The binder, a nanobody, covers a surface of an alphaproteobacterial cupin domain where strands carrying hydrophobic and acidic side chains are bordered by loops and by segments near both ends of the chain.

Target sequence: MRAADRSAIGSAESGLSEELLSPGLTGGFEMIRSVFAPGAESEGLRPARESEHGGVVISGTLILTIGARRFELGTGDSFQFAGQPYAWKNPGEIPTEVIWIVAPPVY

Starting nanobody, the initial lead: QVQLVESGGGLVQAGGSLRLSCAASGRTFRIRETGWFRQAPGKEREFVAAISWFLGAKYYADSVKGRFTISRDNAKNTVYLQMNSLKPEDTAVYYCAASLRLGTTFRPADIDYWGQGTQVTVSS

Modelled complex:
């Protein structure tokens, strides 16, 4: 899939945009480019679902809370978790870009 | 195999507020995006707001930005539309809509399931 053929849900104005990077919808995992506006945060903890999550911070800073543990992730840092509720926040003054992977792609 | 049921519609005076609910049942774990469309008499169905089930990305039609807020309750498989500062031009049947695909820009052709609709009437 060419970058120009993709579209996203959300916007910088709403605090978060999400763009599916996976070329098809039938794979065992999905790759999603998430861009978090400065100061944006999740609306509480997100449910654990059956999926494994992983990703890497491409630019900016992301606070990721997984279960009871809190992580401050900078550019180049990665994460991976499954079966735990999680929350996110961009504590910084610039957008944070993350490549986020979910397998299986059940949110 | 997914059913969407809207509630919360009704009659309200201009400047007032309403909260719509869309409860999903059935095989809901595949839903990627849920949102709202509306259709006034004699007009085409138009997009209002949508939210992703992944990280909660939201977006709104320009005509409702700042007045309407979309949110969700994962435990109840329910999406809400809080409508504030209502105007007579907001009068329409509001339809819940769900897509099995993320990043669709939430156009009618992208919708896999539609609700039955709930009437919102805003009197001047």
């Amino acid at each position: 899939m060419r970058a120009a053929d993709r579209s996203a849900i959300g916007s910088a104005e709403s605090g978060l945009s999400e763009e599916l990077l996976s070329p098809g919808l039938t794979g065992g995992f999905e790759m999603i480019r998430s861009v978090f506006a400065p100061g944006a945060e999740s609306e509480g903890l997100r449910p654990a679902r059956e999926s494994e999550h992983g990703g890497v911070v491409i630019s900016g800073t992301l606070i990721l809370t997984i279960g009871a543990r809190r992580f401050e992730l900078g550019t180049g840092d990665s994460f991976q978790f499954a079966g735990q509720p999680y929350a996110w926040k961009n504590p910084g003054e610039i957008p944070t870009e993350v490549i986020w992977i979910v397998a299986p792609p059940v949110y | 195999q997914v059913q969407l049921v809207e509630s919360g519609g009704g009659l309200v005076q201009a400047g007032g507020s309403l909260r719509l609910s869309c409860a999903a049942s059935g095989r809901t774990f595949r839903i990627r995006e849920t949102g709202w469309f509306r259709q006034a008499p004699g007009k085409e169905r138009e997009f209002v707001a949508a939210i992703s089930w992944f990280l909660g990305a939201k977006y709104y039609a320009d005509s409702v930005k700042g007045r309407f807020t979309i949110s969700r309750d994962n435990a109840k498989n329910t999406v809400y539309l809080q409508m504030n500062s209502l105007k007579p031009e907001d009068t329409a049947v509001y339809y819940c809509a769900a897509s099995l695909r993320l990043g669709t820009t939430f156009r009618p052709a992208d919708i896999d399931y539609w609700g039955q609709g709930t009437q919102v009437t805003v009197s001047s």

All structures and all effects of mutations are computational predictions, not measurements. Numbering is sequential along each chain, and residues belong to the binder unless labelled as the target's.

## Mutant 1: G56T/L102I

As long as it carries G56T/L102I, the binder is predicted to underperform the starting design. Originally, the G56 backbone in CDR2 hydrogen-bonds to target E18, while L102 in CDR3 rests against target I32 and Y107. The mutant cannot be placed reliably, and neither mutation can be singled out.

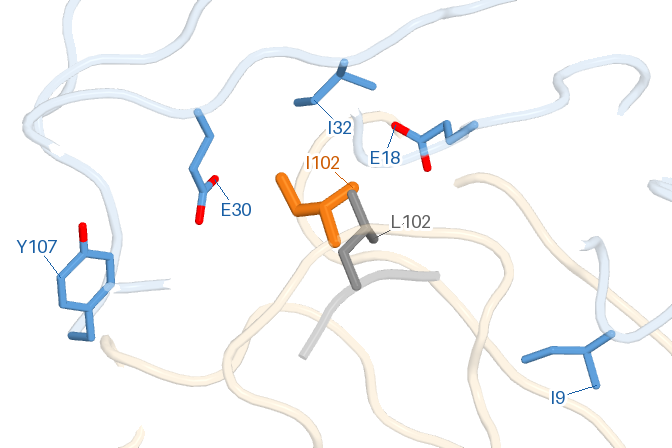
L102I near target I32 and Y107, with the old side chain gray, the new one orange and target residues blue. In every panel, a dashed line is a polar contact in that particular model; some don't hold up in repeat predictions, and the text doesn't count them.

## Mutant 2: R32Y/G56T/L102I

With R32Y/G56T/L102I, the modelled complex seems more loosely bound than the starting one. The added CDR1 mutation removes an arginine that forms a salt bridge with target E30 and hydrogen-bonds to the target P105 backbone. The pose is too uncertain to show what tyrosine does instead.

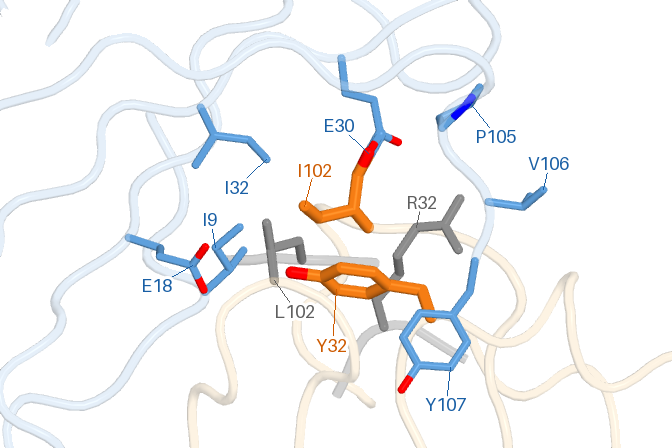
R32Y and L102I near target E30, I32, P105 and Y107.

## Mutant 3: E33V

The E33V mutant is predicted to bind far more tightly than the starting design and becomes the current lead. Both side chains touch target I9, although S52 loses its contact there. Valine probably suits this hydrophobic neighbour because it avoids the cost of partly burying a charge.

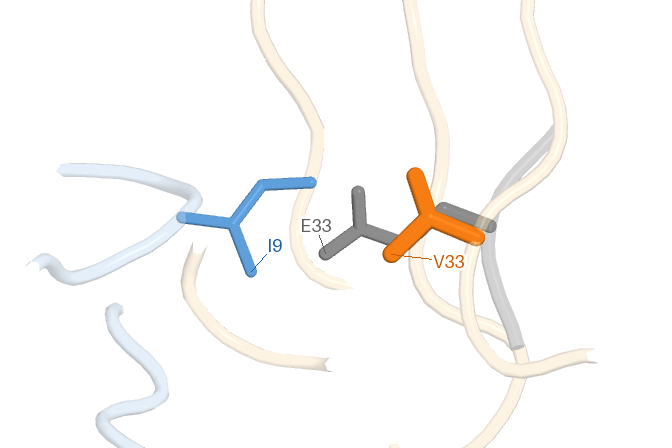
E33V beside target I9.

## Mutant 4: L102I

Modelled with the target, L102I is seemingly a weaker binder than the current lead. Leucine contacts target I32, and isoleucine also reaches target E18 and Y107, so the contacts do not explain the decline.

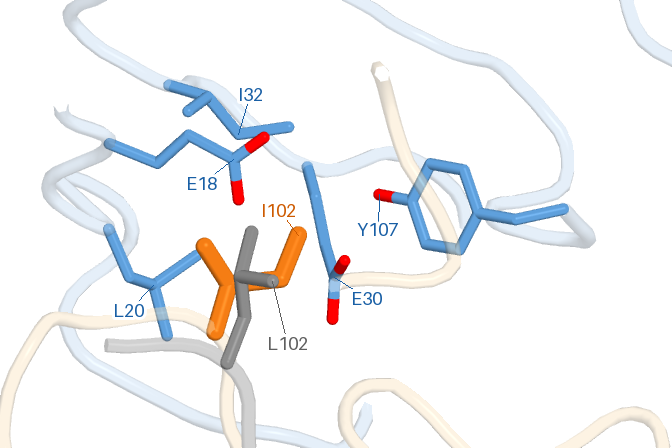
L102I among target E18, I32 and Y107.

## Mutant 5: F29I/R32Y/R101N

For predicted binding, F29I/R32Y/R101N is harmful relative to the current lead. Position 29 loses its faint contact with target P105 and V106, and N101 only grazes target L25, where arginine packed. Y32 exchanges the salt bridge to target E30 for a hydrogen bond to target E18. The individual effects are unresolved.

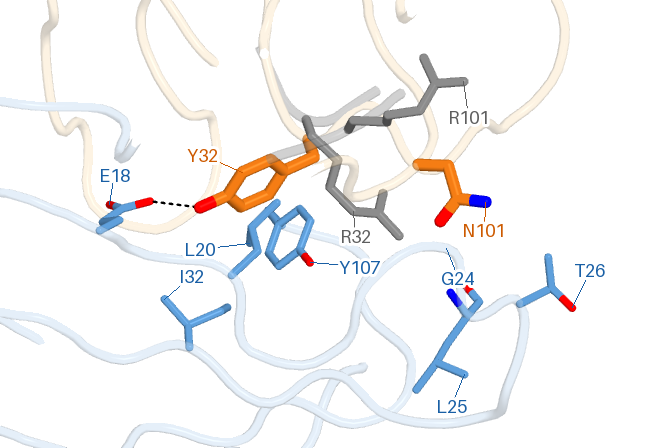
R32Y and R101N near target E18, L20, L25 and Y107.

## Mutant 6: R32Y

Per the model, R32Y alone probably boosts affinity, and it joins the current lead. Tyrosine gives up the bonds to target E30 and P105 but hydrogen-bonds to target E18 and lies against target I9, L20 and Y107. A ring with a polar tip appears to suit this mixed patch. The decline in mutant 5 therefore points to F29I, R101N or both.

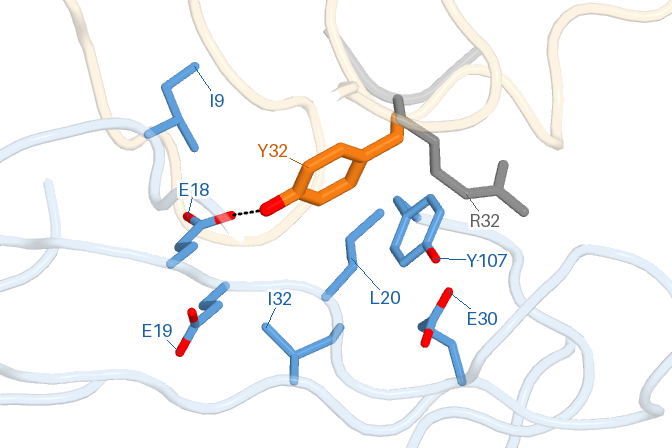
R32Y among target I9, E18, L20 and Y107.

## Mutant 7: G56T

With G56T included, the binder is expected to fall behind the current lead. Threonine keeps the backbone bond to target E18 and adds a hydrogen bond to target R46, while L55 loses contact with target L16. Glycine may allow a loop shape that the branched residue strains.

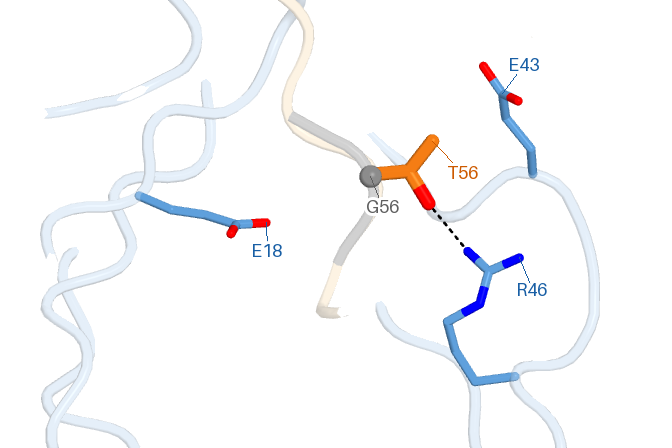
G56T near target E18, E43 and R46.

## Mutant 8: A50T/F54Y

With A50T/F54Y, the predicted complex seems far looser than the current lead's and has no reliable pose. A50 only brushes target I9, whereas F54 nestles among target E18, I32, W100, V102 and Y107. An added hydroxyl may fit this largely hydrophobic pocket poorly, though A50T could also contribute.

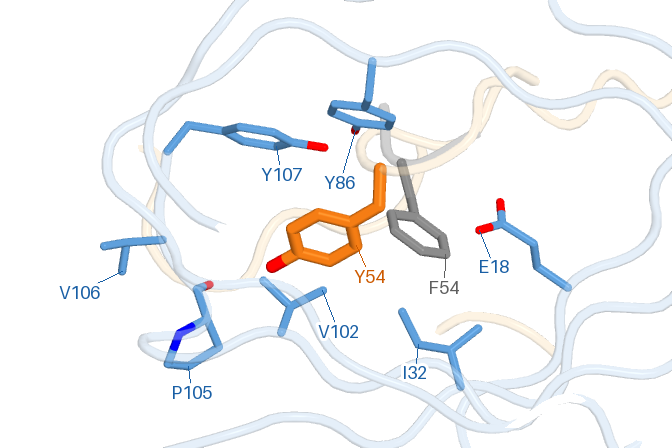
F54Y near target I32, Y86, V102 and Y107.

## Mutant 9: A57Q/R101W

The A57Q/R101W mutant is computed to bind far less tightly than the current lead. A57 fits against target I9, L16 and E18, while R101 lies along target L20, G24 and L25 and bonds to target S22 and E30. Crowding or lost polar bonds could be responsible, but no dependable pose emerges.

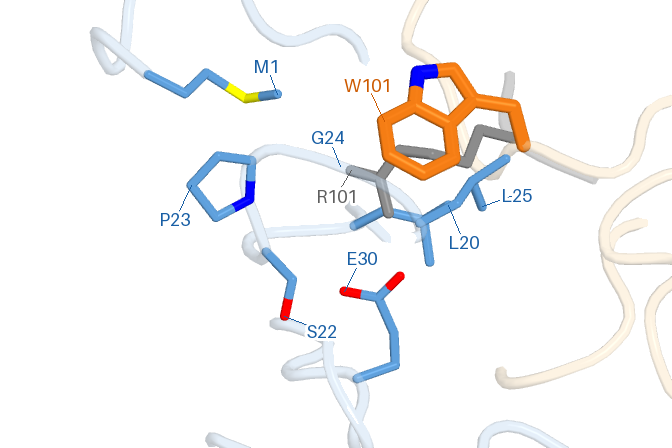
R101W, laid onto the earlier design's pose, near target S22, L25 and E30.

## Mutant 10: W53M/Y59L/G103P

Modelled in complex, W53M/Y59L/G103P is seemingly a stronger binder and becomes the current lead. M53 meets target Y107, and L59 settles against target I9, which tyrosine only skimmed. Backbone bonds from position 53 to target R46 and from 103 to target S7 disappear, while R30 gains a salt bridge with target E30. Credit belongs to the set as a whole.

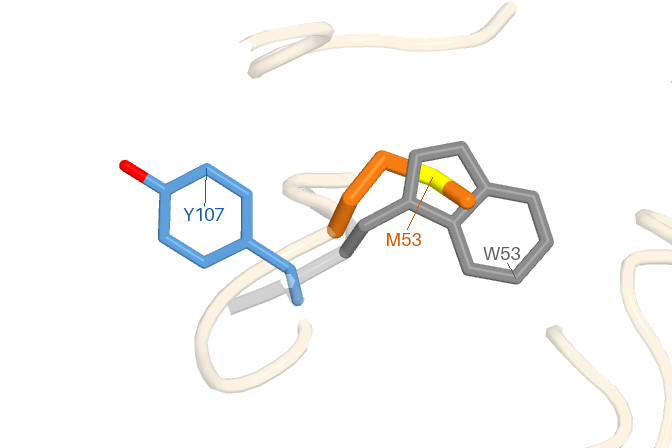
W53M beside target Y107.

## Mutant 11: S52I/L55R/R101V

For computed binding, S52I/L55R/R101V is very harmful compared with the current lead, and the pose is uncertain. The mutations remove side chains that hydrogen-bond to target E18 (S52) and target S22 (R101). They also put a charge where L55 meets the aromatic target residues F36, Y86 and W100. Any of these could be costly.

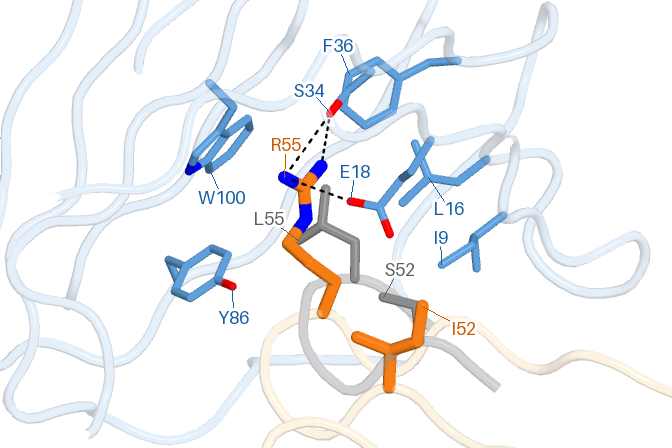
S52I and L55R near target E18, F36, Y86 and W100.

## Mutant 12: M53Q/A57G

According to the model, M53Q/A57G probably lowers affinity from that of the current lead. Q53 retains contact with target Y107 and adds a backbone bond to target R46. G57 keeps its backbone bond but loses the packing against target I9, L16 and E18. The missing methyl group may matter, as may the loss of R30's salt bridge.

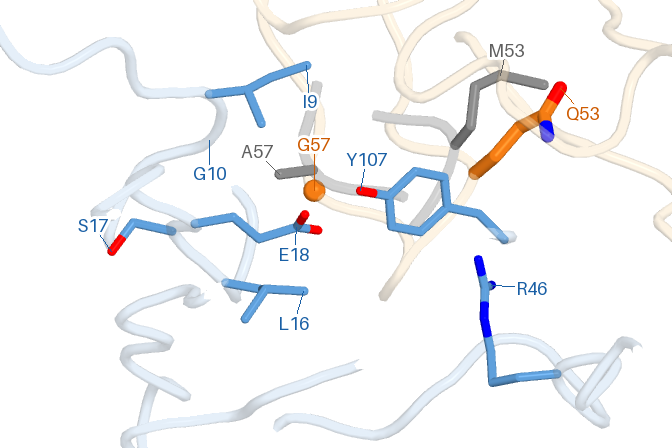
M53Q and A57G near target I9, L16, E18 and Y107.

## Mutant 13: I111Y

When it carries I111Y, the binder is predicted to track the current lead closely, and the mutation is not kept. Neither residue makes lasting contact with the target. Elsewhere, F29 gains contacts while R30 loses some, with no evident net effect.

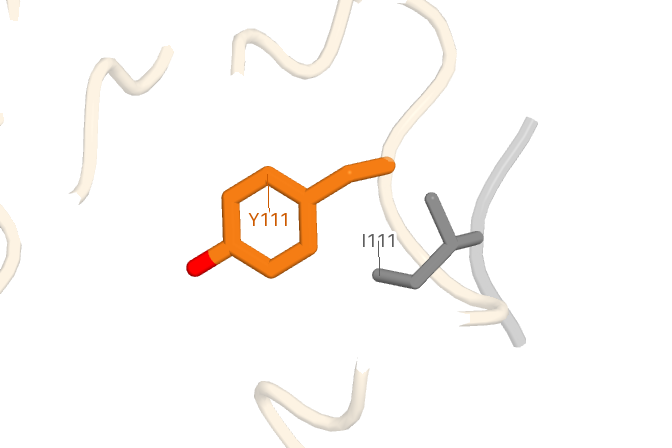
I111Y, with no target residue close enough to draw.

## Mutant 14: S52H

With S52H, the modelled complex seems far more loosely bound than the current lead's. Serine hydrogen-bonds to target E18, and the larger histidine ring probably cannot fit in its place. No trustworthy pose is available to confirm this.

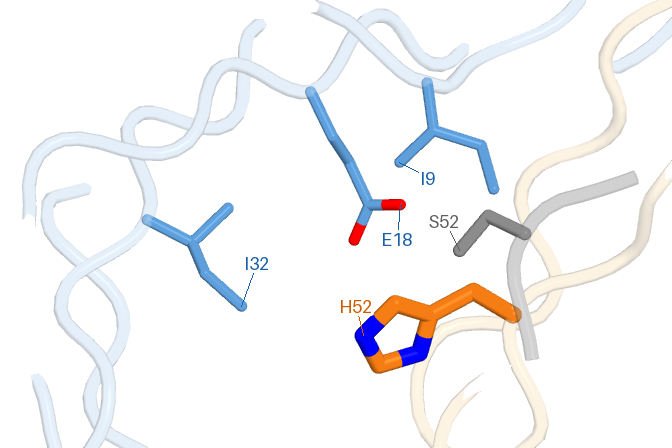
S52H near target I9, E18 and I32.

## Mutant 15: A57G/L59Y

The A57G/L59Y mutant is expected to bind far less tightly than the current lead. Glycine again gives up alanine's packing, and restoring tyrosine at 59 removes leucine's contact with target I9. Losing both contacts to that isoleucine may explain the size of the drop.

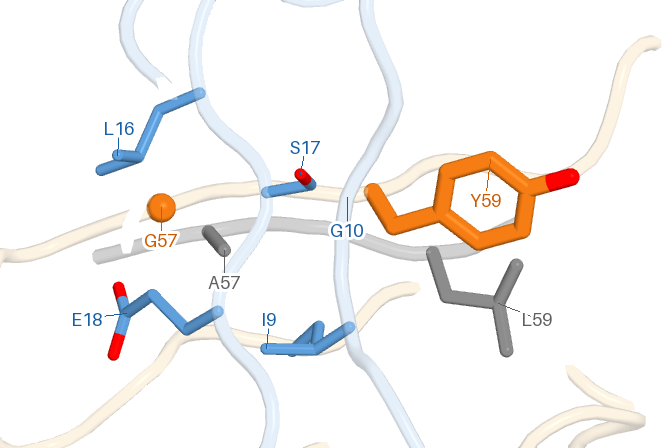
A57G and L59Y near target I9, L16 and E18.

## Mutant 16: L102I/T105E

In the modelled complex, L102I/T105E appears to be a stronger binder and becomes the current lead. I102 loses a backbone bond to target S7 but extends its packing from target S7, A8 and I9 to target E19 and L20. Position 105 has no stable contact before or after. Position 102 has different neighbours than in mutant 4, which may explain the reversal, although T105E could contribute.

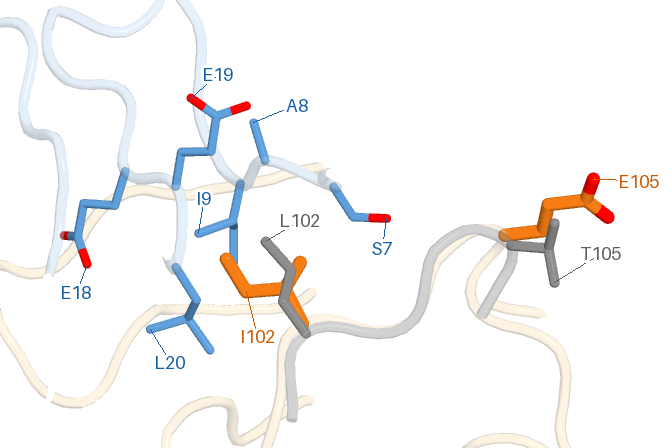
L102I and T105E, with target S7, A8, I9, E19 and L20.

## Mutant 17: Y32W

For predicted binding, Y32W is detrimental relative to the current lead. Tryptophan still hydrogen-bonds to target E18 but leaves target I32 and Y107 for target S7, A8 and I9. I102 loses packing in that same segment, suggesting that the larger ring competes with it.

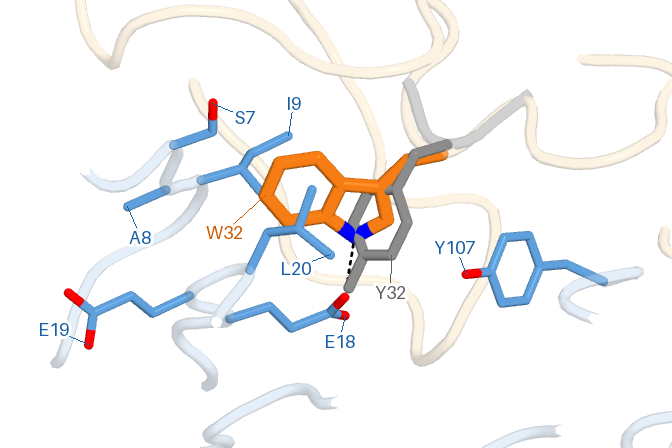
Y32W among target S7, A8, I9, E18 and Y107.

## Mutant 18: F29Y

Per the model, F29Y probably leaves affinity about the same, so the current lead stands. Tyrosine sits more fully against target P105 and V106 than phenylalanine does, but this contact appears to add little.

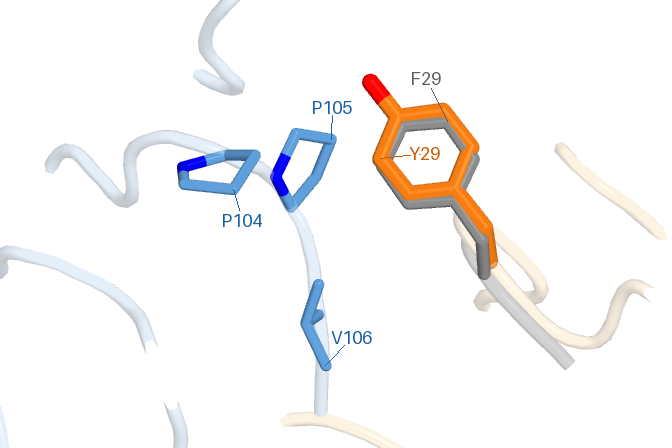
F29Y beside target P105 and V106.

## Mutant 19: Y32G/F54D/L55M

As long as Y32G/F54D/L55M is included, the binder is predicted to fall far short of the current lead. G32 loses the tyrosine's contacts, and D54 replaces hydrophobic packing with a salt bridge to target R46 and a hydrogen bond to target Y86. M55 stays among aromatic residues, but positions 55 and 56 lose their backbone bonds to target E18. The new polar bonds apparently cannot offset these combined losses.

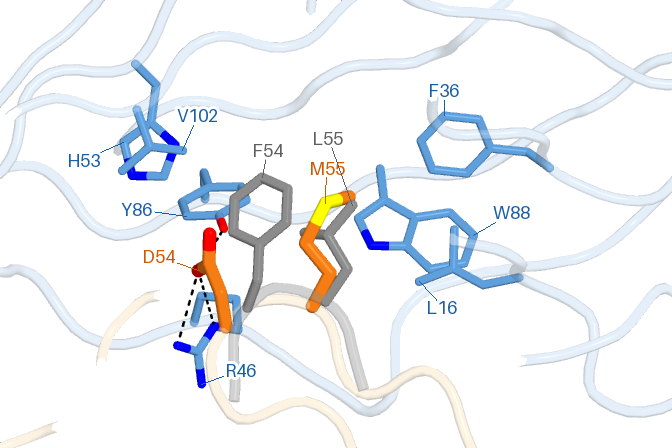
F54D and L55M near target F36, R46, Y86 and W88.

## What the target favors

The best design is mutant 16, which carries R32Y/E33V/W53M/Y59L/L102I/G103P/T105E and is predicted to bind far more tightly than the starting nanobody.

Final sequence: QVQLVESGGGLVQAGGSLRLSCAASGRTFRIYVTGWFRQAPGKEREFVAAISMFLGAKLYADSVKGRFTISRDNAKNTVYLQMNSLKPEDTAVYYCAASLRIPTEFRPADIDYWGQGTQVTVSS

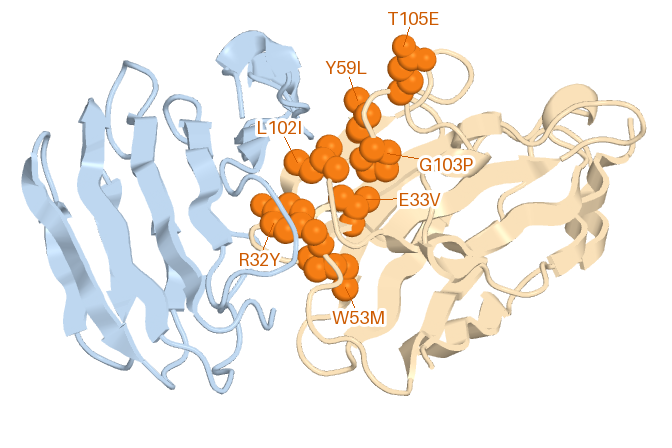
The final complex, with the target pale blue, the binder pale orange and side chains that differ from the start as orange spheres.

The predictions favor a binder that surrounds target E18 with hydrogen bonds and covers the hydrophobic surface nearby. The bonds come from a tyrosine at 32, a small serine at 52 and the backbone of residues 55 to 57. Nonpolar F54 and L55 fill the area around target W100, while compact V33, A57 and I102 enclose target I9. Arginines at 30 and 101 hold the loop around target L25.

Single mutations argue against glutamate at 33, histidine at 52, threonine at 56, and arginine or tryptophan at 32. Combined mutations suggest, less firmly, avoiding added polarity at 54 and 55 and keeping A57 and R101. Tyrosine at 29 or 111 makes little difference, and extra contacts alone do not guarantee better predicted binding.